The target is the head-to-tail stopper from Microbacteriaceae.

Target sequence: MEFTDEFVRERARLIPDAYNPDDTAETWDDPETATFAGYFDSQGSTDTVTVGREQTLSTSLLVLTDPHADVKRGDRIRQGPRLWHVVGFPDVPKNPFTGWTPGTFVTLREDLG

Starting binder: SKEEKIEEIYEKAIESEKVIKEALFAYGEKNGIDPEKTMRIYAIIFSAMMEEAEKTAEEIRKQ

Co-folded model of the target and the binder:
Amino acid sequence: MEFTDEFVRERARLIPDAYNPDDTAETWDDPETATFAGYFDSQGSTDTVTVGREQTLSTSLLVLTDPHADVKRGDRIRQGPRLWHVVGFPDVPKNPFTGWTPGTFVTLREDLG
Amino acid sequence: SKEEKIEEIYEKAIESEKVIKEALFAYGEKNGIDPEKTMRIYAIIFSAMMEEAEKTAEEIRKQ
């Protein structure tokens, strides 16, 4: 689709736990990245930003045009100065009559700090 | 240009989906419908409408 933007998926790397090397811990010090084309399903009503308000009470739906996008709950999505957390489980909904899909639906909550 | 017309078709489709999304979730909340069911219905409608936008864009590319 010609109207998409680029989004960077970030995923924590697994490293040995500092106190118990038989266990693992997550690090964000050089996250695994992948780039996907996508767009939000709508503009506006959840985009009104005041510190500590609307964005903590709502989620956004990002559509990634790759129906096989490797995105999981716990990943982050970055676009320029904006950062979101992937919440819920990504899904690939289809037109039930044709089987056509717009891609991978990713529910996001913006990280406003 | 063709590219501008195609982009406008997708933008209008996404804008119209906002209206549908708001109406579906308002109805579901008012009537106590499971939000997961409302989301599934919305996803089906979104997919069908975006498919039609894609078909229209393809027709323009062929002109």

All structures and binding outcomes here are computed predictions, not measurements.

## Variant 1

The starting binder, our first reference, receives Lys12→Glu, Lys18→Tyr, Lys37→Ser and Ala43→Leu. Lys18 rests against target Ser42, and Ala43 against target Pro93 and Phe105; the other two lack steady contacts. What follows?

Prediction: A large gain, making this the reference. The pose shifts, Tyr18 adds target Thr46, and Leu43 keeps alanine's partners. Larger side chains may fill the interface better, though no single mutation can take the credit.

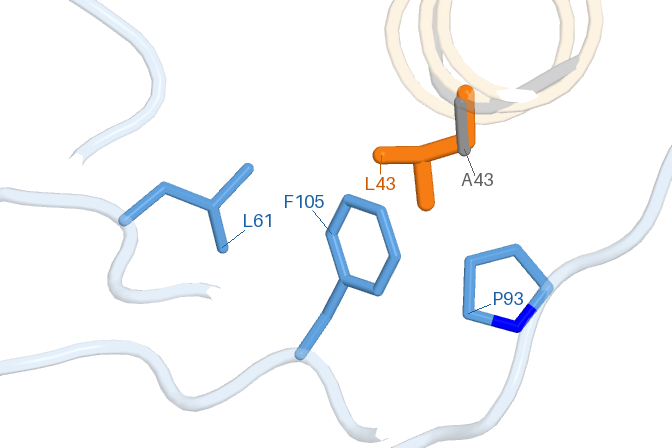
Ala43→Leu by target Leu61, Pro93 and Phe105, with the old side chain gray, the new orange and the target blue. Dashes in these pictures mark polar contacts in a single prediction; a bond that most other predictions lack is treated as absent in the text.

## Variant 2

Phe46→Ile, Met50→Tyr and Glu54→Tyr alter the binder's second helix. Phe46 touches target Tyr39, Asp41, Val63, Pro102 and Phe105; Met50 touches target Tyr39, Trp100 and Pro102; Glu54 meets that same tryptophan. How does this reshaping fare?

Prediction: It is expected to hurt badly, and no reliable pose emerges. The target's aromatic patch may need phenylalanine's flat ring and methionine's flexibility.

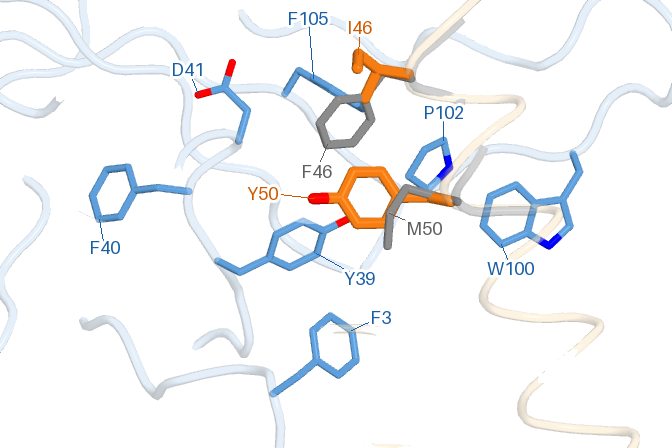
Phe46→Ile and Met50→Tyr near target Tyr39, Trp100 and Phe105.

## Variant 3

Next come Tyr18→Glu, Tyr42→Phe and Glu51→Tyr. Tyr18 contacts target Ser42 and Thr46, and Tyr42 hydrogen-bonds to target Asp41. Glu51 hydrogen-bonds to target Asn95 and Thr98 and lies against Trp100. What happens to binding?

Prediction: A large loss, with the binder's placement uncertain. Phenylalanine lacks the hydroxyl that bonded to target Asp41, and tyrosine probably cannot reproduce Glu51's bonds.

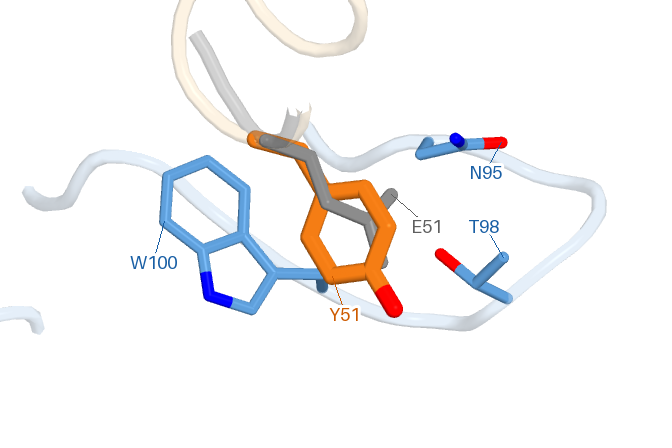
Glu51→Tyr beside target Asn95, Thr98 and Trp100.

## Variant 4

Glu17→Gly removes a first-helix side chain that has no steady target contact. Does it matter?

Prediction: It is expected to help, and the variant becomes the reference. Gly17 makes no steady contact either, and binder Phe46 loses target Val63. The contacts do not explain the gain.

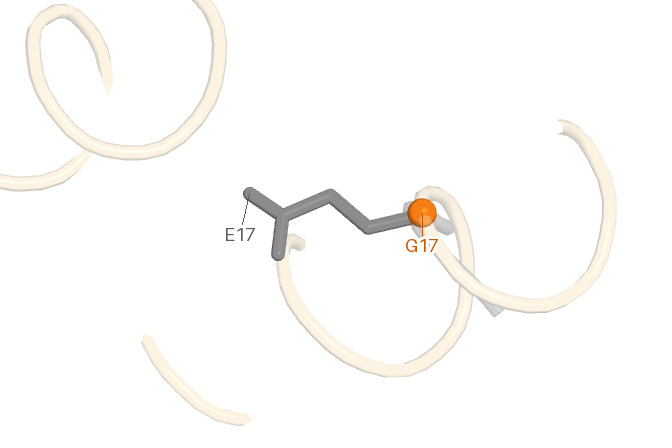
Glu17→Gly, with no target residue close enough to draw.

## Variant 5

This variant combines Lys21→Pro, Ala48→Gln, Glu51→Ser and Arg61→Tyr. Lys21 and Arg61 form salt bridges with target Asp41 and Glu2, respectively. Ala48 grazes target Asn95, while Glu51 bonds to target Asn95 and Thr98. Which way does binding move?

Prediction: A large loss, in a different pose. Gln48 now meets target Phe3 and Tyr39, Ser51 brushes target Met1 and Phe3, and both bridges vanish. Losing these polar anchors is a likely cause, and proline may also distort the first helix.

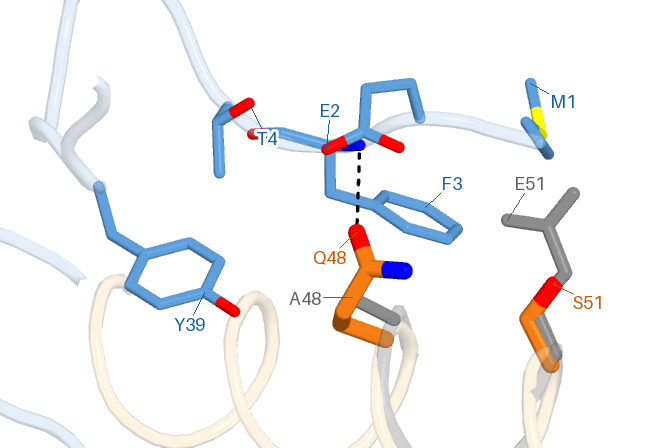
Glu51→Ser and Ala48→Gln near target Met1, Phe3 and Tyr39.

## Variant 6

Glu7→Ser, Ala13→Val and Val19→Arg all fall in the first helix. Only Glu7 has a steady partner, target Phe3. What is the effect?

Prediction: A gain, so all three carry forward in the new reference. Ser7 hydrogen-bonds to the backbone of target Met1, while Val13 and Arg19 have no steady contacts. Binder Tyr18 adds packing against target Asp41 and a hydrogen bond to Asp47. The helix may sit more snugly, but the mutations' roles cannot be separated.

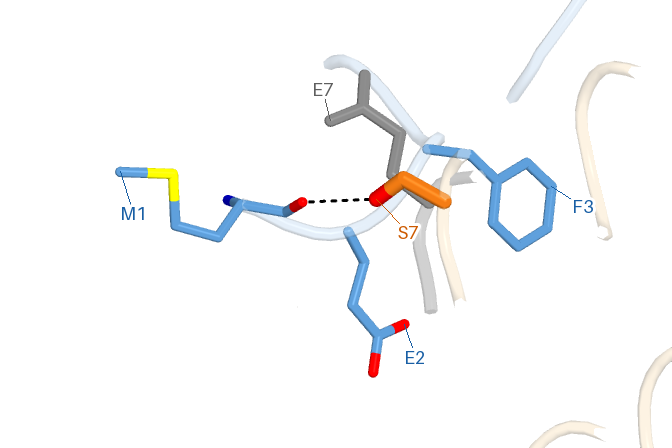
Glu7→Ser beside target Met1, Glu2 and Phe3.

## Variant 7

Tyr18→Lys restores a starting residue. The tyrosine lies against target Asp41 and Ser42 and hydrogen-bonds to Asp47 and Thr48, including the latter's backbone. How does lysine compare near these acidic residues?

Prediction: The swap is expected to hurt. Lys18 keeps only target Ser42, and binder Lys21 loses a salt bridge to target Asp47. Tyrosine's ring and hydroxyl seem to suit this loop better than a flexible positive charge.

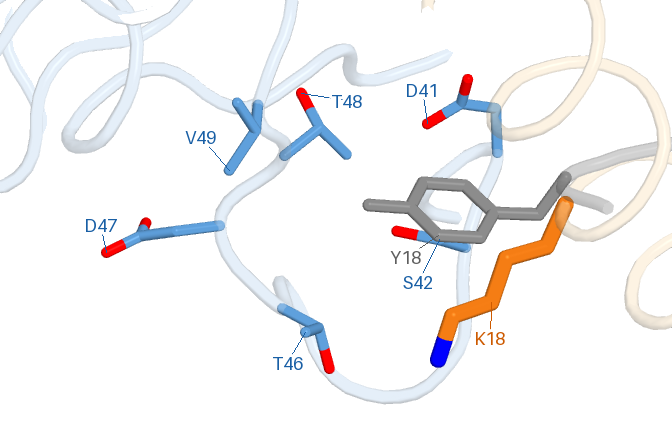
Tyr18→Lys among target Asp41, Ser42, Asp47 and Thr48.

## Variant 8

Consider Pro35→Trp, Ser47→Asn and Glu54→Ala. Pro35 touches target Val51, Ser47 sits against target Lys94 and Pro102, and Glu54 leans on target Trp100. What do these size changes bring?

Prediction: A large loss, without a dependable pose. Asparagine may crowd serine's niche, while alanine offers the target's tryptophan little surface.

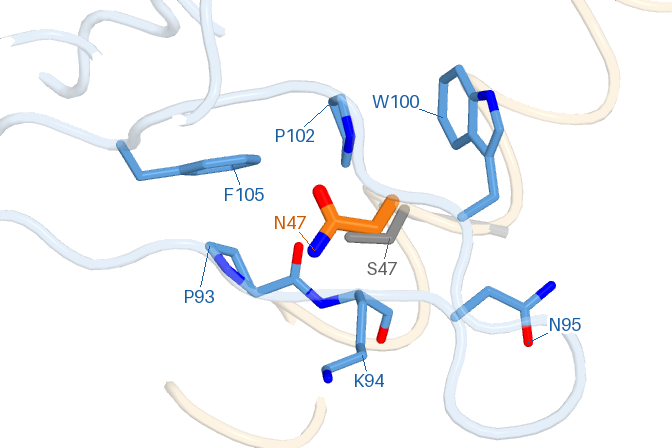
Ser47→Asn near target Lys94 and Pro102.

## Variant 9

Here the mutations are Ile14→Tyr, Tyr18→Phe, Pro35→Asn and Leu43→Phe. Ile14 contacts target Phe3, Tyr39 and Asp41, and Tyr18 bonds to target Asp47 and Thr48. Pro35 meets target Val51, and Leu43 target Pro93 and Phe105. How do the new rings fare?

Prediction: The set is expected to hurt greatly, leaving the pose unresolved. Rings at 14 and 43 may be too bulky, and Phe18 has no hydroxyl for bonding.

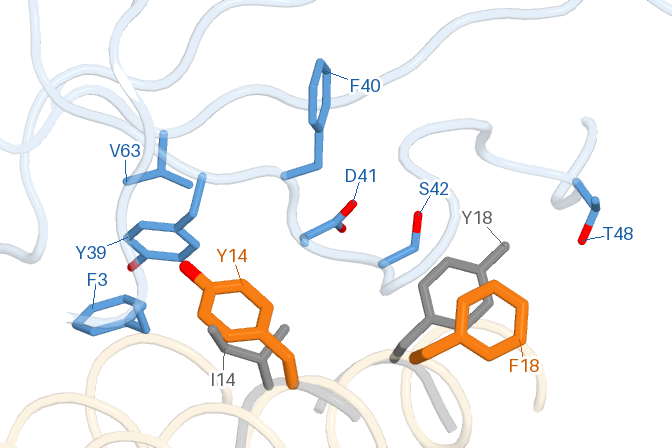
Ile14→Tyr and Tyr18→Phe near target Phe3, Tyr39, Asp41 and Thr48.

## Variant 10

Tyr10→Leu, Glu22→Asn and Glu51→Thr each shorten a side chain. Tyr10 lies against target Phe3, Glu22 skims target Thr48 and Val49, and Glu51 bonds to target Asn95 and Thr98. What results?

Prediction: A large loss, with no trustworthy placement. Leucine gives up a ring-to-ring contact, and threonine probably falls short of glutamate's partners.

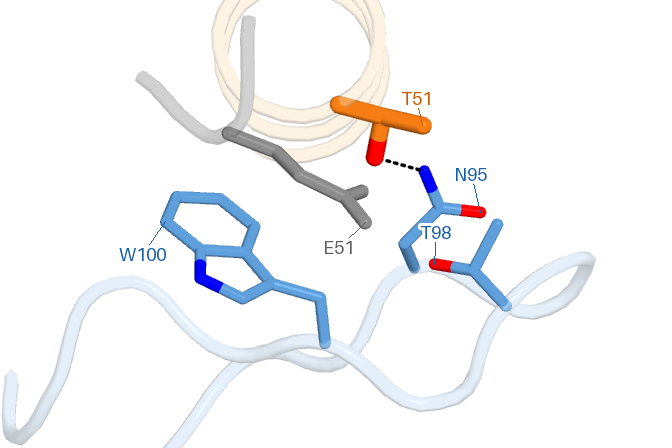
Glu51→Thr by target Asn95, Thr98 and Trp100.

## Variant 11

Take Phe25→Leu, Glu29→Gln, Ile44→Ser and Arg61→His. Phe25 covers target Val49 and Val51, Ile44 touches target Pro96, and Arg61 pairs with target Glu2. Glu29 has no steady partner. How does binding respond?

Prediction: These mutations are expected to hurt severely, and the pose is uncertain. Leucine and serine offer less hydrophobic surface, and mostly neutral histidine probably cannot sustain the salt bridge.

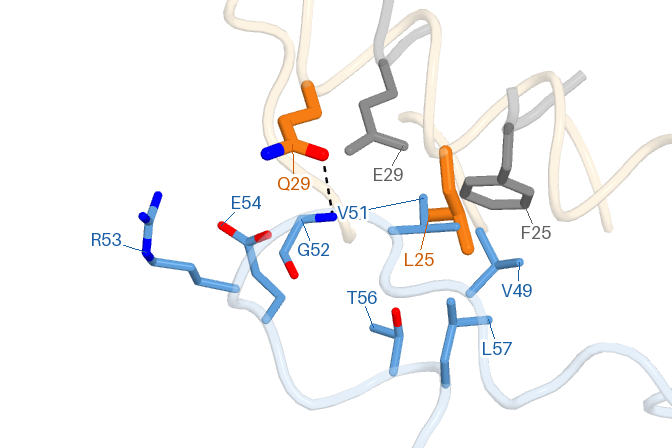
Phe25→Leu and Glu29→Gln near target Val49 and Val51.

## Variant 12

Tyr10→Met, Ile14→Val, Tyr18→Val and Glu51→Phe install nonpolar side chains. Tyr10 and Ile14 share target Phe3; Tyr18 bonds to target Asp47 and Thr48, and Glu51 to target Asn95 and Thr98. What does the exchange do?

Prediction: A large loss, and no convincing pose. Neither Val18 nor Phe51 can form side-chain hydrogen bonds, which may account for much of it.

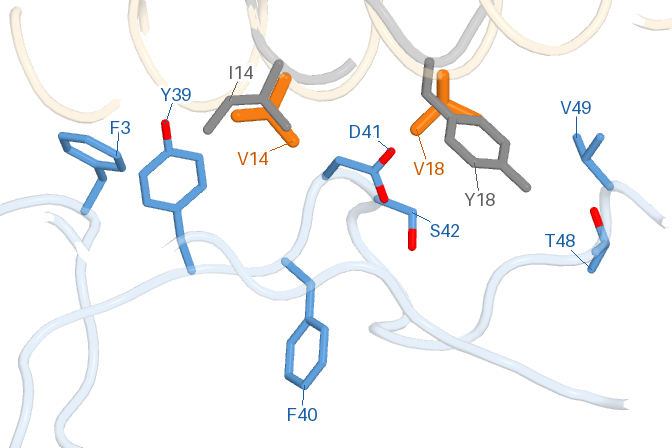
Tyr18→Val and Ile14→Val near target Phe3, Tyr39, Asp41 and Thr48.

## Variant 13

Now come Tyr10→Asn, Lys21→Asn, Met50→Val and Arg61→Met. Tyr10 touches target Phe3, and Met50 spans target Phe3, Tyr39, Trp100 and Pro102. Lys21 bridges to target Asp41 and Asp47, and Arg61 to target Glu2. Gain or loss?

Prediction: A large loss, with the binding position unsettled. Both bridging charges are removed, and asparagine and valine probably cover the target's aromatic rings poorly.

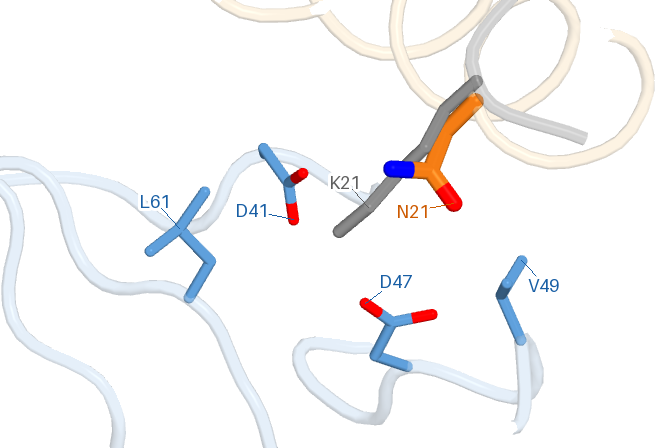
Lys21→Asn near target Asp41 and Asp47.

## Variant 14

This variant carries Tyr10→Phe, Ile14→Thr, Tyr42→Lys and Ser47→Asn. Tyr10 and Ile14 contact target Phe3, with Ile14 also reaching Tyr39 and Asp41. Tyr42 bonds to target Asp41, and Ser47 meets target Lys94 and Pro102. What is the outcome?

Prediction: The combination is expected to hurt substantially. The binder adopts another pose, where none of the four new residues holds a steady contact. Weaker packing at 14 and crowding at 47 are plausible causes.

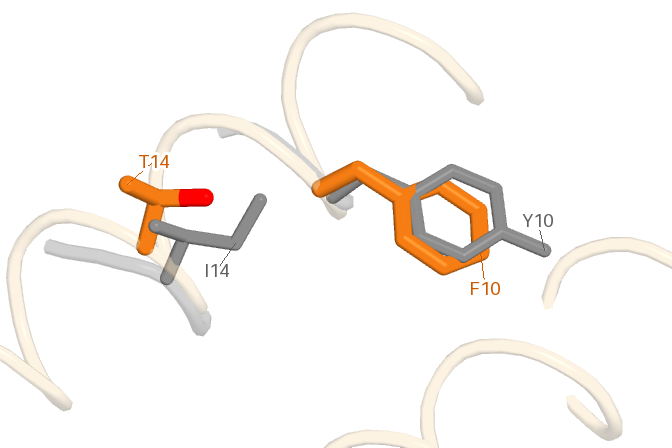
Ile14→Thr and Tyr10→Phe, with no target residue near enough to draw.

## Variant 15

Ser7→Asp joins Tyr18→Lys and Leu43→Ala. Ser7 bonds to the backbone of target Met1, Tyr18 to target Asp47 and Thr48, and Leu43 lies against target Pro93 and Phe105. How do they act together?

Prediction: A loss. Asp7 only grazes the target's first three residues, Lys18 retains just target Ser42, and Ala43 keeps leucine's partners. Binder Tyr42 gains packing against target Asp41. Since Tyr18→Lys alone gives a predicted loss, it may explain this one.

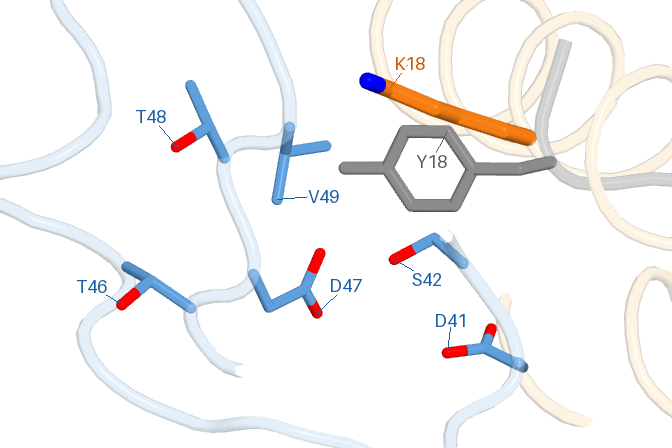
Tyr18→Lys beside target Ser42, Asp47 and Thr48.

## Variant 16

Ser47→Ala, Glu51→Tyr and Glu54→Asp lie along one face of the second helix. Ser47 contacts target Lys94 and Pro102, both glutamates touch target Trp100, and Glu51 bonds to target Asn95 and Thr98. What changes?

Prediction: A large loss, with no reliable pose. Tyrosine probably disrupts Glu51's bonds, and the shorter aspartate may miss the tryptophan.

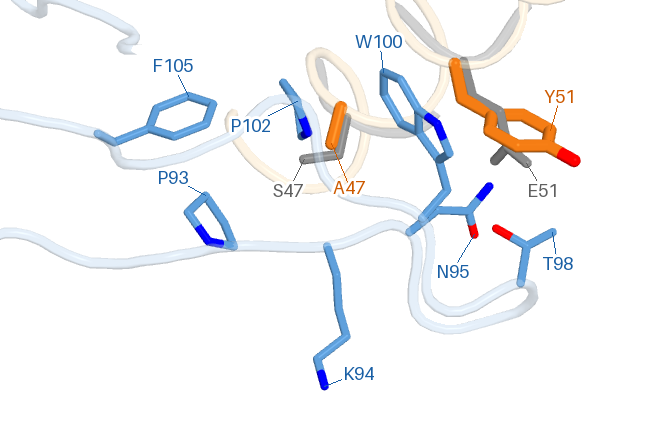
Ser47→Ala and Glu51→Tyr near target Lys94, Asn95, Thr98 and Trp100.

## What the predictions favor

Variant 6 is the best design overall, with a confidently modelled interface and a large predicted gain over the start. It keeps the mutations of variants 1, 4 and 6.

Final binder: SKEEKISEIYEEVIESGYRIKEALFAYGEKNGIDPESTMRIYLIIFSAMMEEAEKTAEEIRKQ

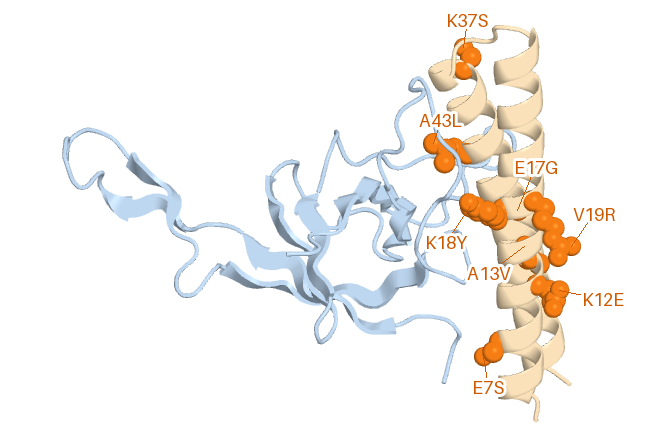
The final complex, with the target pale blue, the binder pale orange and side chains that differ from the start as orange spheres.

The predictions favor hydrophobic side chains over the target's rings: binder Tyr10, Ile14, Phe46 and Met50 on the patch formed by target Phe3, Tyr39, Trp100 and Phe105, and binder Leu43 and Ile44 by target Pro93 and Pro96. Binder Phe25 and Pro35 cover target Val51.

They also favor well-placed polar groups. Tyr18, the best-supported contact choice, bonds to target Asp47 and Thr48, and Tyr42 to target Asp41. Positive Lys21 and Arg61 meet the target's acids, Glu51 reaches target Asn95 and Thr98, and Glu54 rests on target Trp100. Small serines suit binder positions 7 and 47.

The models argue against lysine at 18, removing the salt bridges, resizing the hydrophobic contacts of the final design, and replacing Glu51. Only the first of these is tested alone; the rest are inferred from combined mutations.